The binder covered a patch of strands, the side of a helix and the adjoining loops on a DUF3343 domain-containing protein from Paenibacillus. The binder was a 113-residue nanobody, numbered here sequentially rather than by an antibody scheme. Every binding call is a prediction drawn from a modelled interface, with neither structures nor outcomes measured.

Target sequence: MEEGEDMESGHANEELVMAFDSTQQALRAEMLMEYVGLDIDTCPTPKEITAGCALSIQFHSDNLEQVKSLVVTEHIEIKGIFCKQGAEYIIISIT

Starting nanobody: DVQLVESGGGLVQPGGSLRLSCAASESLSNFKLMAWYRQGPGEQRELVAVILSSGVTNYADSVKGRFTISRDNAKNMVYLLMSNLRPEDTAVYYCNRNNAEPWGQGTQVTVSS

Backbone model:
Amino acid sequence: MEEGEDMESGHANEELVMAFDSTQQALRAEMLMEYVGLDIDTCPTPKEITAGCALSIQFHSDNLEQVKSLVVTEHIEIKGIFCKQGAEYIIISIT
Amino acid sequence: DVQLVESGGGLVQPGGSLRLSCAASESLSNFKLMAWYRQGPGEQRELVAVILSSGVTNYADSVKGRFTISRDNAKNMVYLLMSNLRPEDTAVYYCNRNNAEPWGQGTQVTVSS
Repeated sequence: MEEGEDMESGHANEELVMAFDSTQQALRAEMLMEYVGLDIDTCPTPKEITAGCALSIQFHSDNLEQVKSLVVTEHIEIKGIFCKQGAEYIIISIT
Repeated sequence: DVQLVESGGGLVQPGGSLRLSCAASESLSNFKLMAWYRQGPGEQRELVAVILSSGVTNYADSVKGRFTISRDNAKNMVYLLMSNLRPEDTAVYYCNRNNAEPWGQGTQVTVSS
């Protein structure tokens, strides 16, 4: 495997998942993130994440600081932000 | 199973600094993330800092601006540089790739005024 593929593979695997306990907050977060121009995808909440809402938002880890800032400034209630590692989802931020 | 050995803890005065080290028995390039956790007396283990394979980092609010996580893939080491330490930072610190078994021995940090 070439070094370029290693770097590309690492980047391709750096999507983060923001999960919610409230469907209203998930939809609100989607709207606000799209409004500020973040590149996001709405997805089903992975079964490995215990959360009250079946809707989650995927975004690239390069945007983590902007996402966190938006959550704080807009008072979005989230369950957490998770990173997939193998078959598990590891929480990396609550806020 | 990955073996994890934490070191670098000790007794320090408030405002002091320490650097914790984590030696892994397996190549760090095999993991998308590594993290430091801590557990104070009678408390649950809490996430302190995380570093992704891309170099992206995140910190608990209580330590942001004071702690820095880093990794050295050539030495197979993860570090936690702690600055401006406070008594509430007193805990056993652990490194791991998730918040689950197996855990290393941990390294005790005690910040005493």

At the start, binder Leu33 lay against target Cys83 and Ile90, and framework residues Leu47 and, in CDR2, Val50 against target Ile92. The backbones of binder Lys32, Leu33 and Arg97 hydrogen-bonded to target Gln85. CDR2 also reached target Glu14, Ser61, Leu64 and Lys68. Binder Lys64 formed a salt bridge with target Glu65, close to the like charge of target Lys68. This design was the first running best, and a script chose the substitutions.

Against the running best, arginine in place of Leu33 likely lost on binding, by a wide margin. This CDR1 leucine had rested on target Cys83 and Ile90, and the mutant could not be placed reliably on the target. A long, charged side chain probably suited that nonpolar patch poorly.

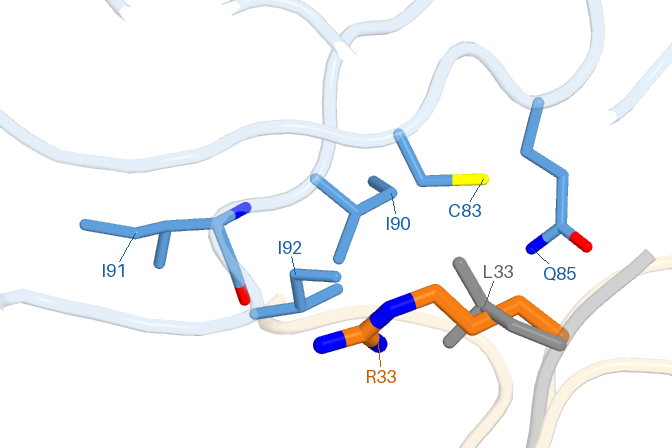
Arginine in place of Leu33, overlaid on the earlier pose near target Cys83, Gln85 and Ile90, with the old side chain gray, the new one orange and target residues blue. Here and below, any dashes link polar atoms that lie close in one sampled model; the text goes by what most predictions agree on, which may be fewer bonds.

The entry for tyrosine in place of Val56 read strongly unfavorable for predicted binding. In CDR2, the valine had fitted against target Ser61 and Leu64. No dependable pose emerged with tyrosine, whose ring may have been too large for the space beside the helix.

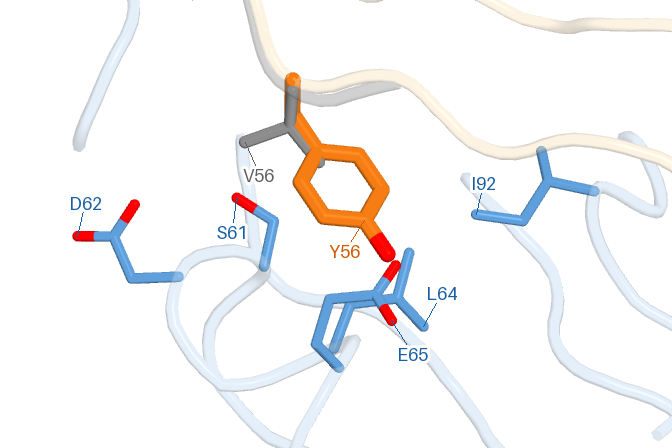
Tyrosine in place of Val56, overlaid on the earlier pose near target Ser61, Leu64 and Glu65.

In our computational screen, lysine in place of Leu52 with alanine in place of Ser53 was predicted to weaken binding greatly. Both CDR2 residues had met target Glu14, the leucine by packing and the serine by a hydrogen bond. Lysine might have paired with that glutamate, but the mutant found no convincing fit. Either the lost nonpolar contact or the missing hydroxyl could have been responsible.

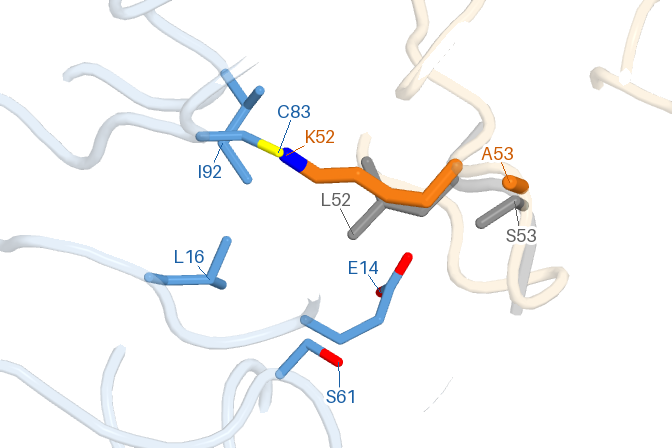
Lysine in place of Leu52 and alanine in place of Ser53, overlaid on the earlier pose near target Glu14, Leu16 and Cys83.

We flagged arginine in place of Lys32 with alanine in place of Asn58 as probably far looser than the running best in the model. Lys32 in CDR1 had bonded to target Gln85 through its backbone. Asn58 in CDR2 had leaned on target Leu64 and Lys68, hydrogen-bonding to Lys68 and the backbone of Ile92. The mutant's pose was uncertain. Alanine cannot make those side-chain bonds, which made it the likelier cause, though the pair did not isolate it.

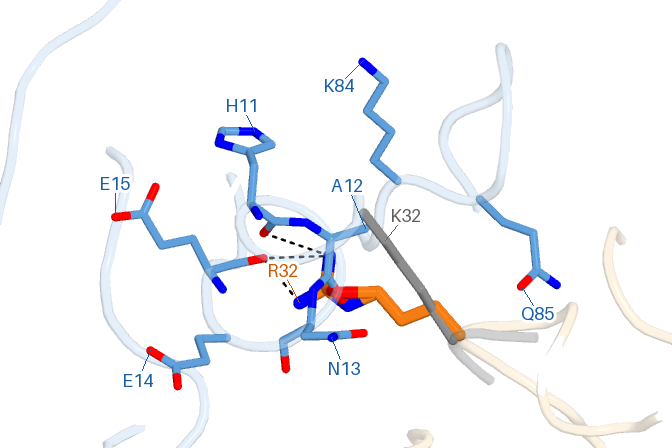
Arginine in place of Lys32, with target Asn13, Glu15, Lys84 and Gln85.

Tryptophan in place of Ser54 was evaluated for its effect on binding, and the prediction was favorable. The CDR2 serine had hydrogen-bonded to target Glu14, whereas tryptophan lay against Glu14 and hydrogen-bonded to target Ser61. Binder Leu52 and Ser53 lost their contacts with Glu14, while binder Lys32 gained bonds to the backbones of target Asn13 and Lys84 and packing against Gln85. The indole, a broad surface with a hydrogen-bond donor, plausibly bridged the two target loops better than serine could. This mutant became the running best.

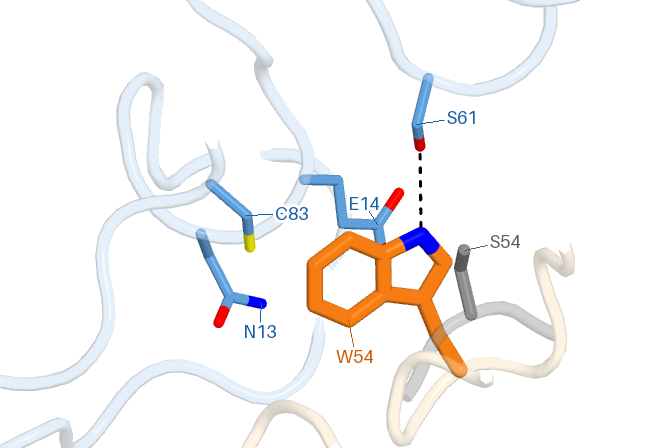
Tryptophan in place of Ser54, with target Asn13, Glu14, Ser61 and Cys83.

Against the running best, serine in place of Trp54 with aspartate in place of Asn58 likely lost heavily on predicted binding. No trustworthy pose remained. Restoring serine gave up the indole's contacts, but the starting design had docked with serine there, which pointed to aspartate as a further problem. Despite the nearby target Lys68, aspartate may have suffered from lacking an amide to donate a hydrogen bond to the target backbone at Ile92.

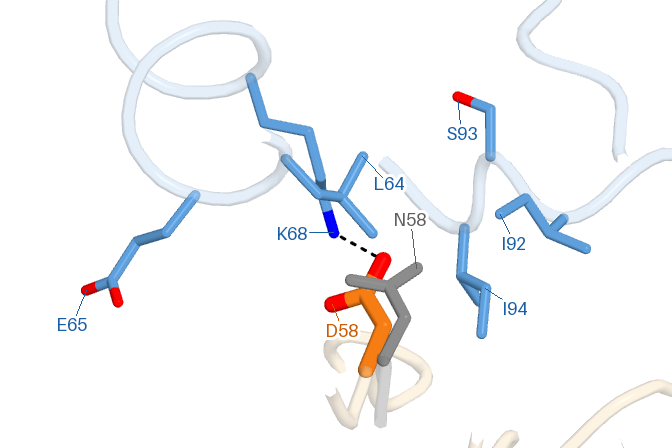
Aspartate in place of Asn58, with target Leu64, Glu65, Lys68 and Ile92.

The entry for tyrosine in place of Phe31 with methionine in place of Arg97 read favorable for predicted binding. Phe31 in CDR1 had only grazed target Gln85, and tyrosine settled against it. Methionine in CDR3 kept the backbone bond to that glutamine. Binder Asn98 moved its hydrogen bond from target Glu88 to Gln85, and binder Lys32 lost packing against target Asn13 and Gln85. A closer fit around Gln85 may have helped, but neither substitution could be credited alone. Both were carried forward.

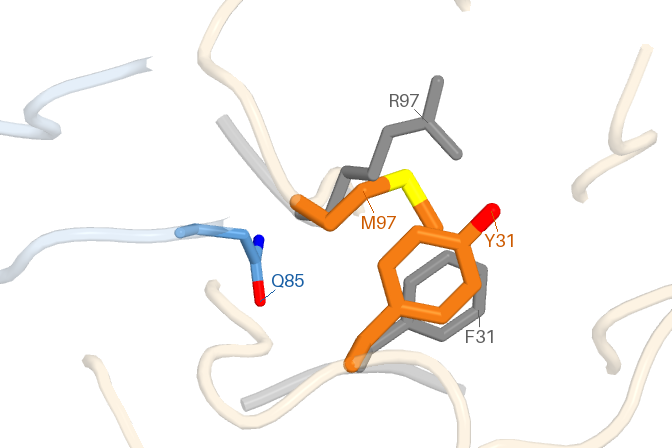
Methionine in place of Arg97 and tyrosine in place of Phe31, with target Gln85.

In the screen, alanine in place of Asn58 with isoleucine in place of Asn98 was predicted to weaken binding sharply. Asn58 had linked the target's helix and strand, while Asn98 in CDR3 had bonded to target Gln85 and touched Ile90. With both amides gone, the binder had no well-defined position. Lost hydrogen bonds were a reasonable explanation, although alanine at 58 had again come with a second change.

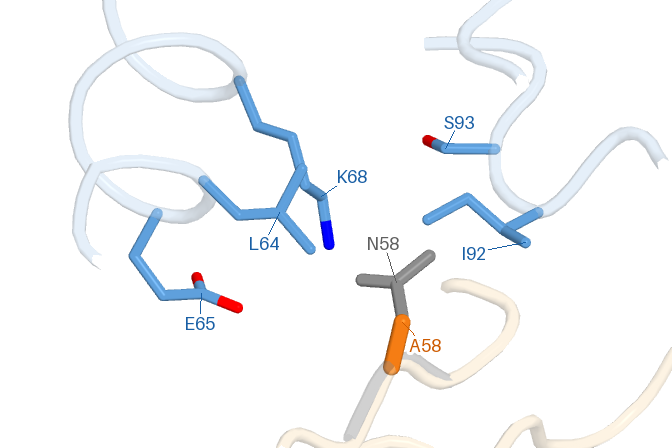
Alanine in place of Asn58, overlaid on the earlier pose near target Leu64, Lys68 and Ile92.

We flagged arginine in place of Lys32 with valine in place of Thr57 as probably tighter than the running best in the model. Arginine kept the bonds to target Gln85 and the backbones of Asn13 and Lys84, but its packing shifted from Lys84 to Asn13. Position 57 in CDR2 hardly met the target before or after, and binder Asn98 lost its bond to Gln85. The flat guanidinium group may have fitted Asn13 well, though this pair could not establish that. Both substitutions entered the running best.

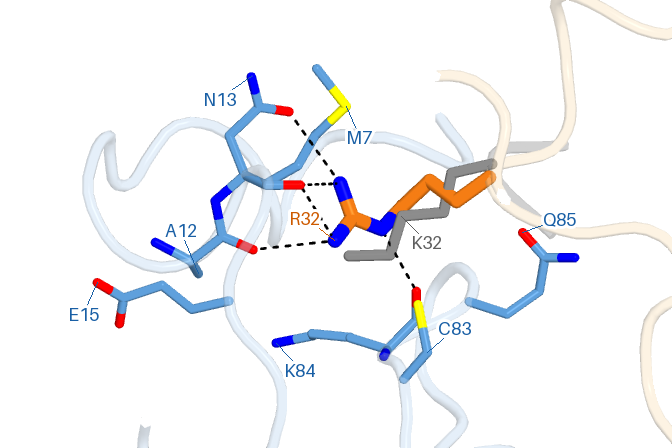
Arginine in place of Lys32, with target Asn13, Cys83, Lys84 and Gln85.

Aspartate in place of Arg32 was evaluated, and the computed call on binding was strongly unfavorable. Arginine had reached the backbones of target Asn13 and Lys84, and the mutant yielded no reliable complex. Short and negatively charged, aspartate cannot donate hydrogen bonds to backbone carbonyls, and nearby target Glu14 may also have repelled it.

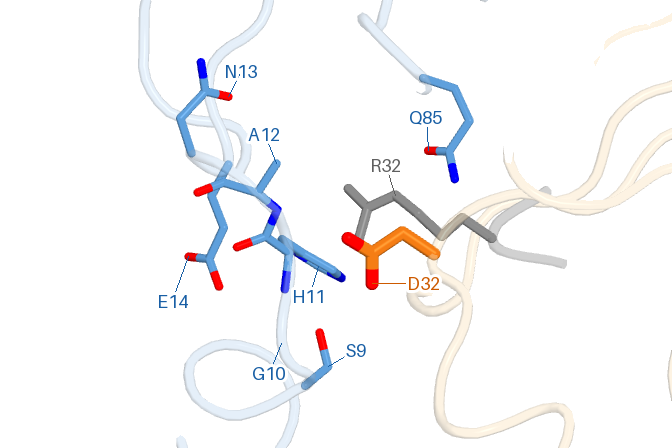
Aspartate in place of Arg32, with target Asn13, Glu14 and Gln85.

Against the running best, isoleucine in place of Leu33 with tyrosine in place of Val56 was expected to lose badly on binding. Leu33 had covered target Cys83 and Ile90, and Val56 had touched target Ser61. The mutant's placement was unresolved. Tyrosine at 56 had already fared very poorly alone, so the result said little about whether a β-branched isoleucine could serve at 33.

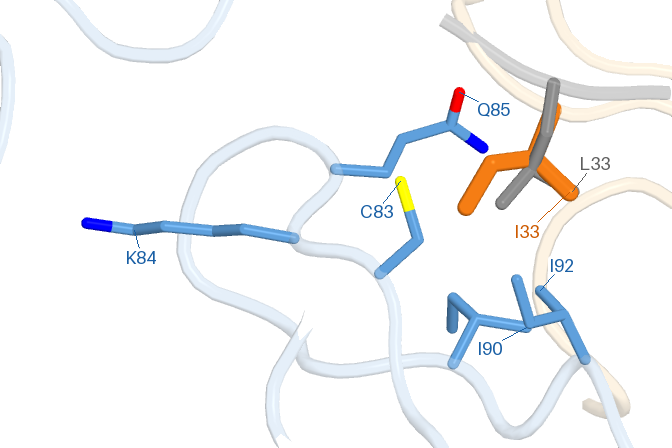
Isoleucine in place of Leu33, with target Cys83, Gln85 and Ile90.

The entry for valine in place of Met97 read neutral for predicted binding. Both residues hydrogen-bonded to target Gln85 through their backbone, which probably explained why exchanging these side chains mattered so little. The running best kept methionine.

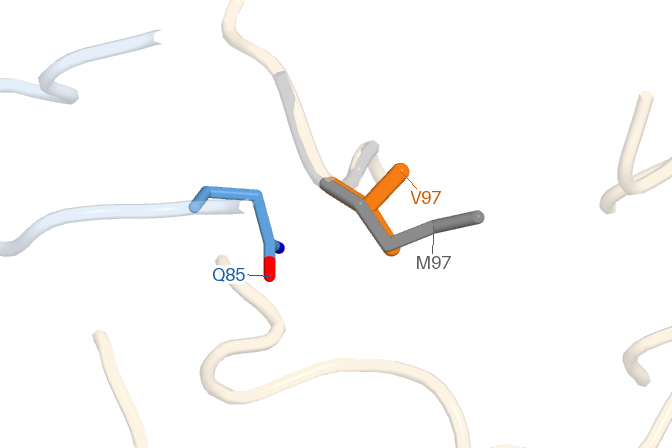
Valine in place of Met97, with target Gln85.

In our screen, lysine in place of Arg32 was predicted to weaken binding. Lysine retained the existing hydrogen bonds and added one to target Asn13, but leaned on Lys84 instead of Asn13. Binder Asn58 also lost a bond it had acquired to target Ser93. This single substitution showed that arginine itself contributed, perhaps through its packing against Asn13, although the contacts gave no decisive reason.

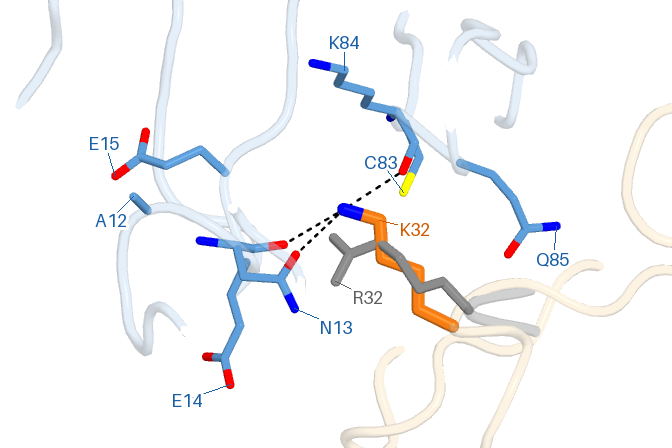
Lysine in place of Arg32, with target Asn13, Glu14, Lys84 and Gln85.

We flagged phenylalanine in place of Arg32 with lysine in place of Asn58 as probably much looser than the running best in the model. Both original residues had hydrogen-bonded to the target backbone, and without them no credible pose appeared. Phenylalanine has no side-chain donor, and lysine would have brought positive charge near target Lys68. Either could have accounted for the loss.

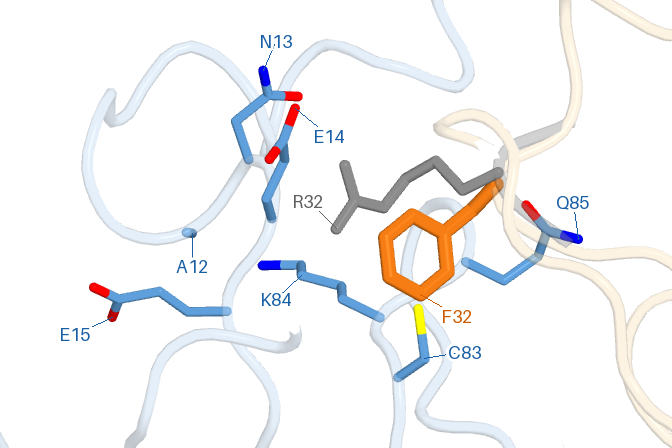
Phenylalanine in place of Arg32, overlaid on the earlier pose near target Asn13, Lys84 and Gln85.

Phenylalanine in place of Tyr31 with serine in place of Leu33 was evaluated, and the binding prediction was strongly unfavorable. Tyr31 had rested against target Gln85, and Leu33 against Cys83 and Ile90. The mutant did not settle into a clear pose. Earlier designs had docked with Phe31, so suspicion fell mainly on the small, polar serine leaving the nonpolar patch uncovered.

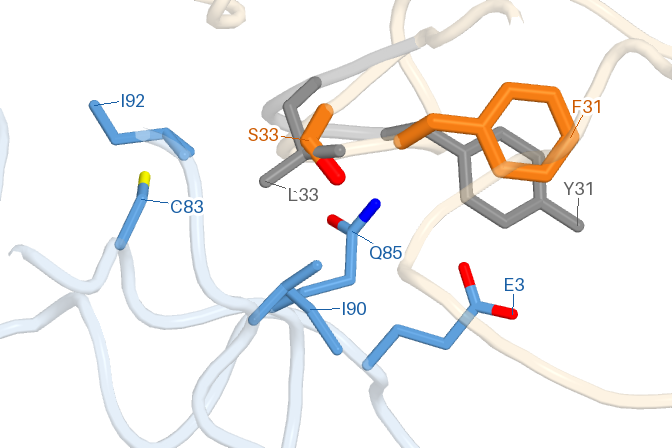
Serine in place of Leu33 and phenylalanine in place of Tyr31, overlaid on the earlier pose near target Cys83, Gln85 and Ile90.

Against the running best, lysine in place of Arg32 with histidine in place of Tyr59 likely lost on modelled binding, by a large margin. Lysine again traded packing against target Asn13 for Lys84, and binder Asn58 lost its bond to target Ser93, while binder Asp61 gained one to target Thr95. Position 59 in CDR2 only brushed target Lys68 with either ring. The drop exceeded that for lysine alone, suggesting an added cost from histidine that the contacts did not explain.

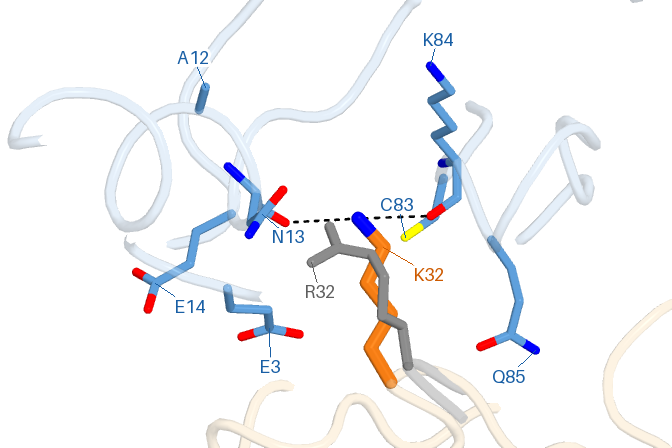
Lysine in place of Arg32, with target Asn13, Cys83, Lys84 and Gln85.

The entry for glutamate in place of Tyr59 read neutral for predicted binding. Like tyrosine, glutamate only skimmed target Lys68, forming no salt bridge, and probably sat too far out to help. The bond from binder Asn58 to target Ser93 disappeared here too, suggesting that it mattered little by itself. The running best kept tyrosine.

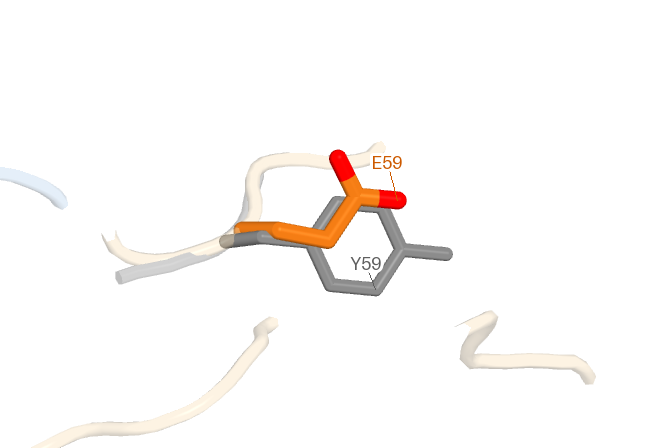
Glutamate in place of Tyr59, with no target residue close enough to be drawn.

The best design overall was the mutant that introduced Arg32 and Val57 on top of Tyr31, Trp54 and Met97. It was predicted to bind far better than the starting nanobody, and its interface was modelled with confidence.

Final nanobody: DVQLVESGGGLVQPGGSLRLSCAASESLSNYRLMAWYRQGPGEQRELVAVILSWGVVNYADSVKGRFTISRDNAKNMVYLLMSNLRPEDTAVYYCNMNNAEPWGQGTQVTVSS

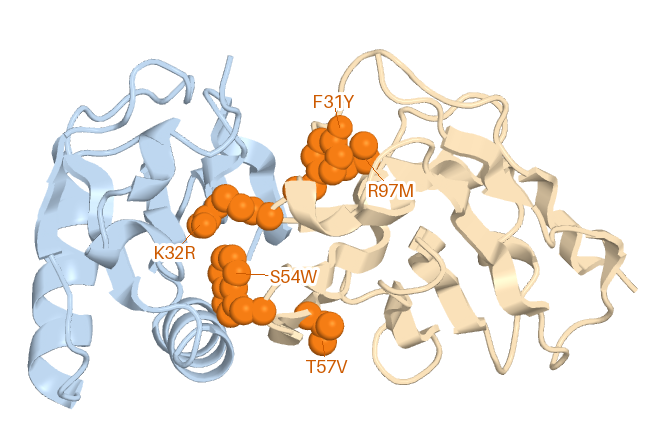
The whole final complex, with the target pale blue, the binder pale orange and the side chains that differ from the start as orange spheres.

The predictions favored a binder that covered the target's Cys83, Ile90 and Ile92 with aliphatic side chains, here Leu33, Leu47, Val50 and Leu52. Around that core they favored hydrogen bonds to the target backbone: Arg32, in preference to lysine, reaching Asn13 and Lys84, and the neutral amide of Asn58 reaching Ile92 while also engaging Lys68. Tryptophan suited binder position 54, between target Glu14 and Ser61, with a compact valine at 56. Target Gln85 was held by the binder backbone at 32, 33 and 97, with Tyr31 alongside, though Tyr31, Met97 and Val57 each arrived in a paired change and earned no separate credit.

Valine at binder position 97 and glutamate at 59 were tolerated. The predictions argued against arginine at 33, aspartate at 32 and a bulky tyrosine at 56. On the less direct evidence of paired substitutions, they also discouraged serine at 33, histidine at 59, lysine at 52 together with alanine at 53, and every replacement tried for Asn58.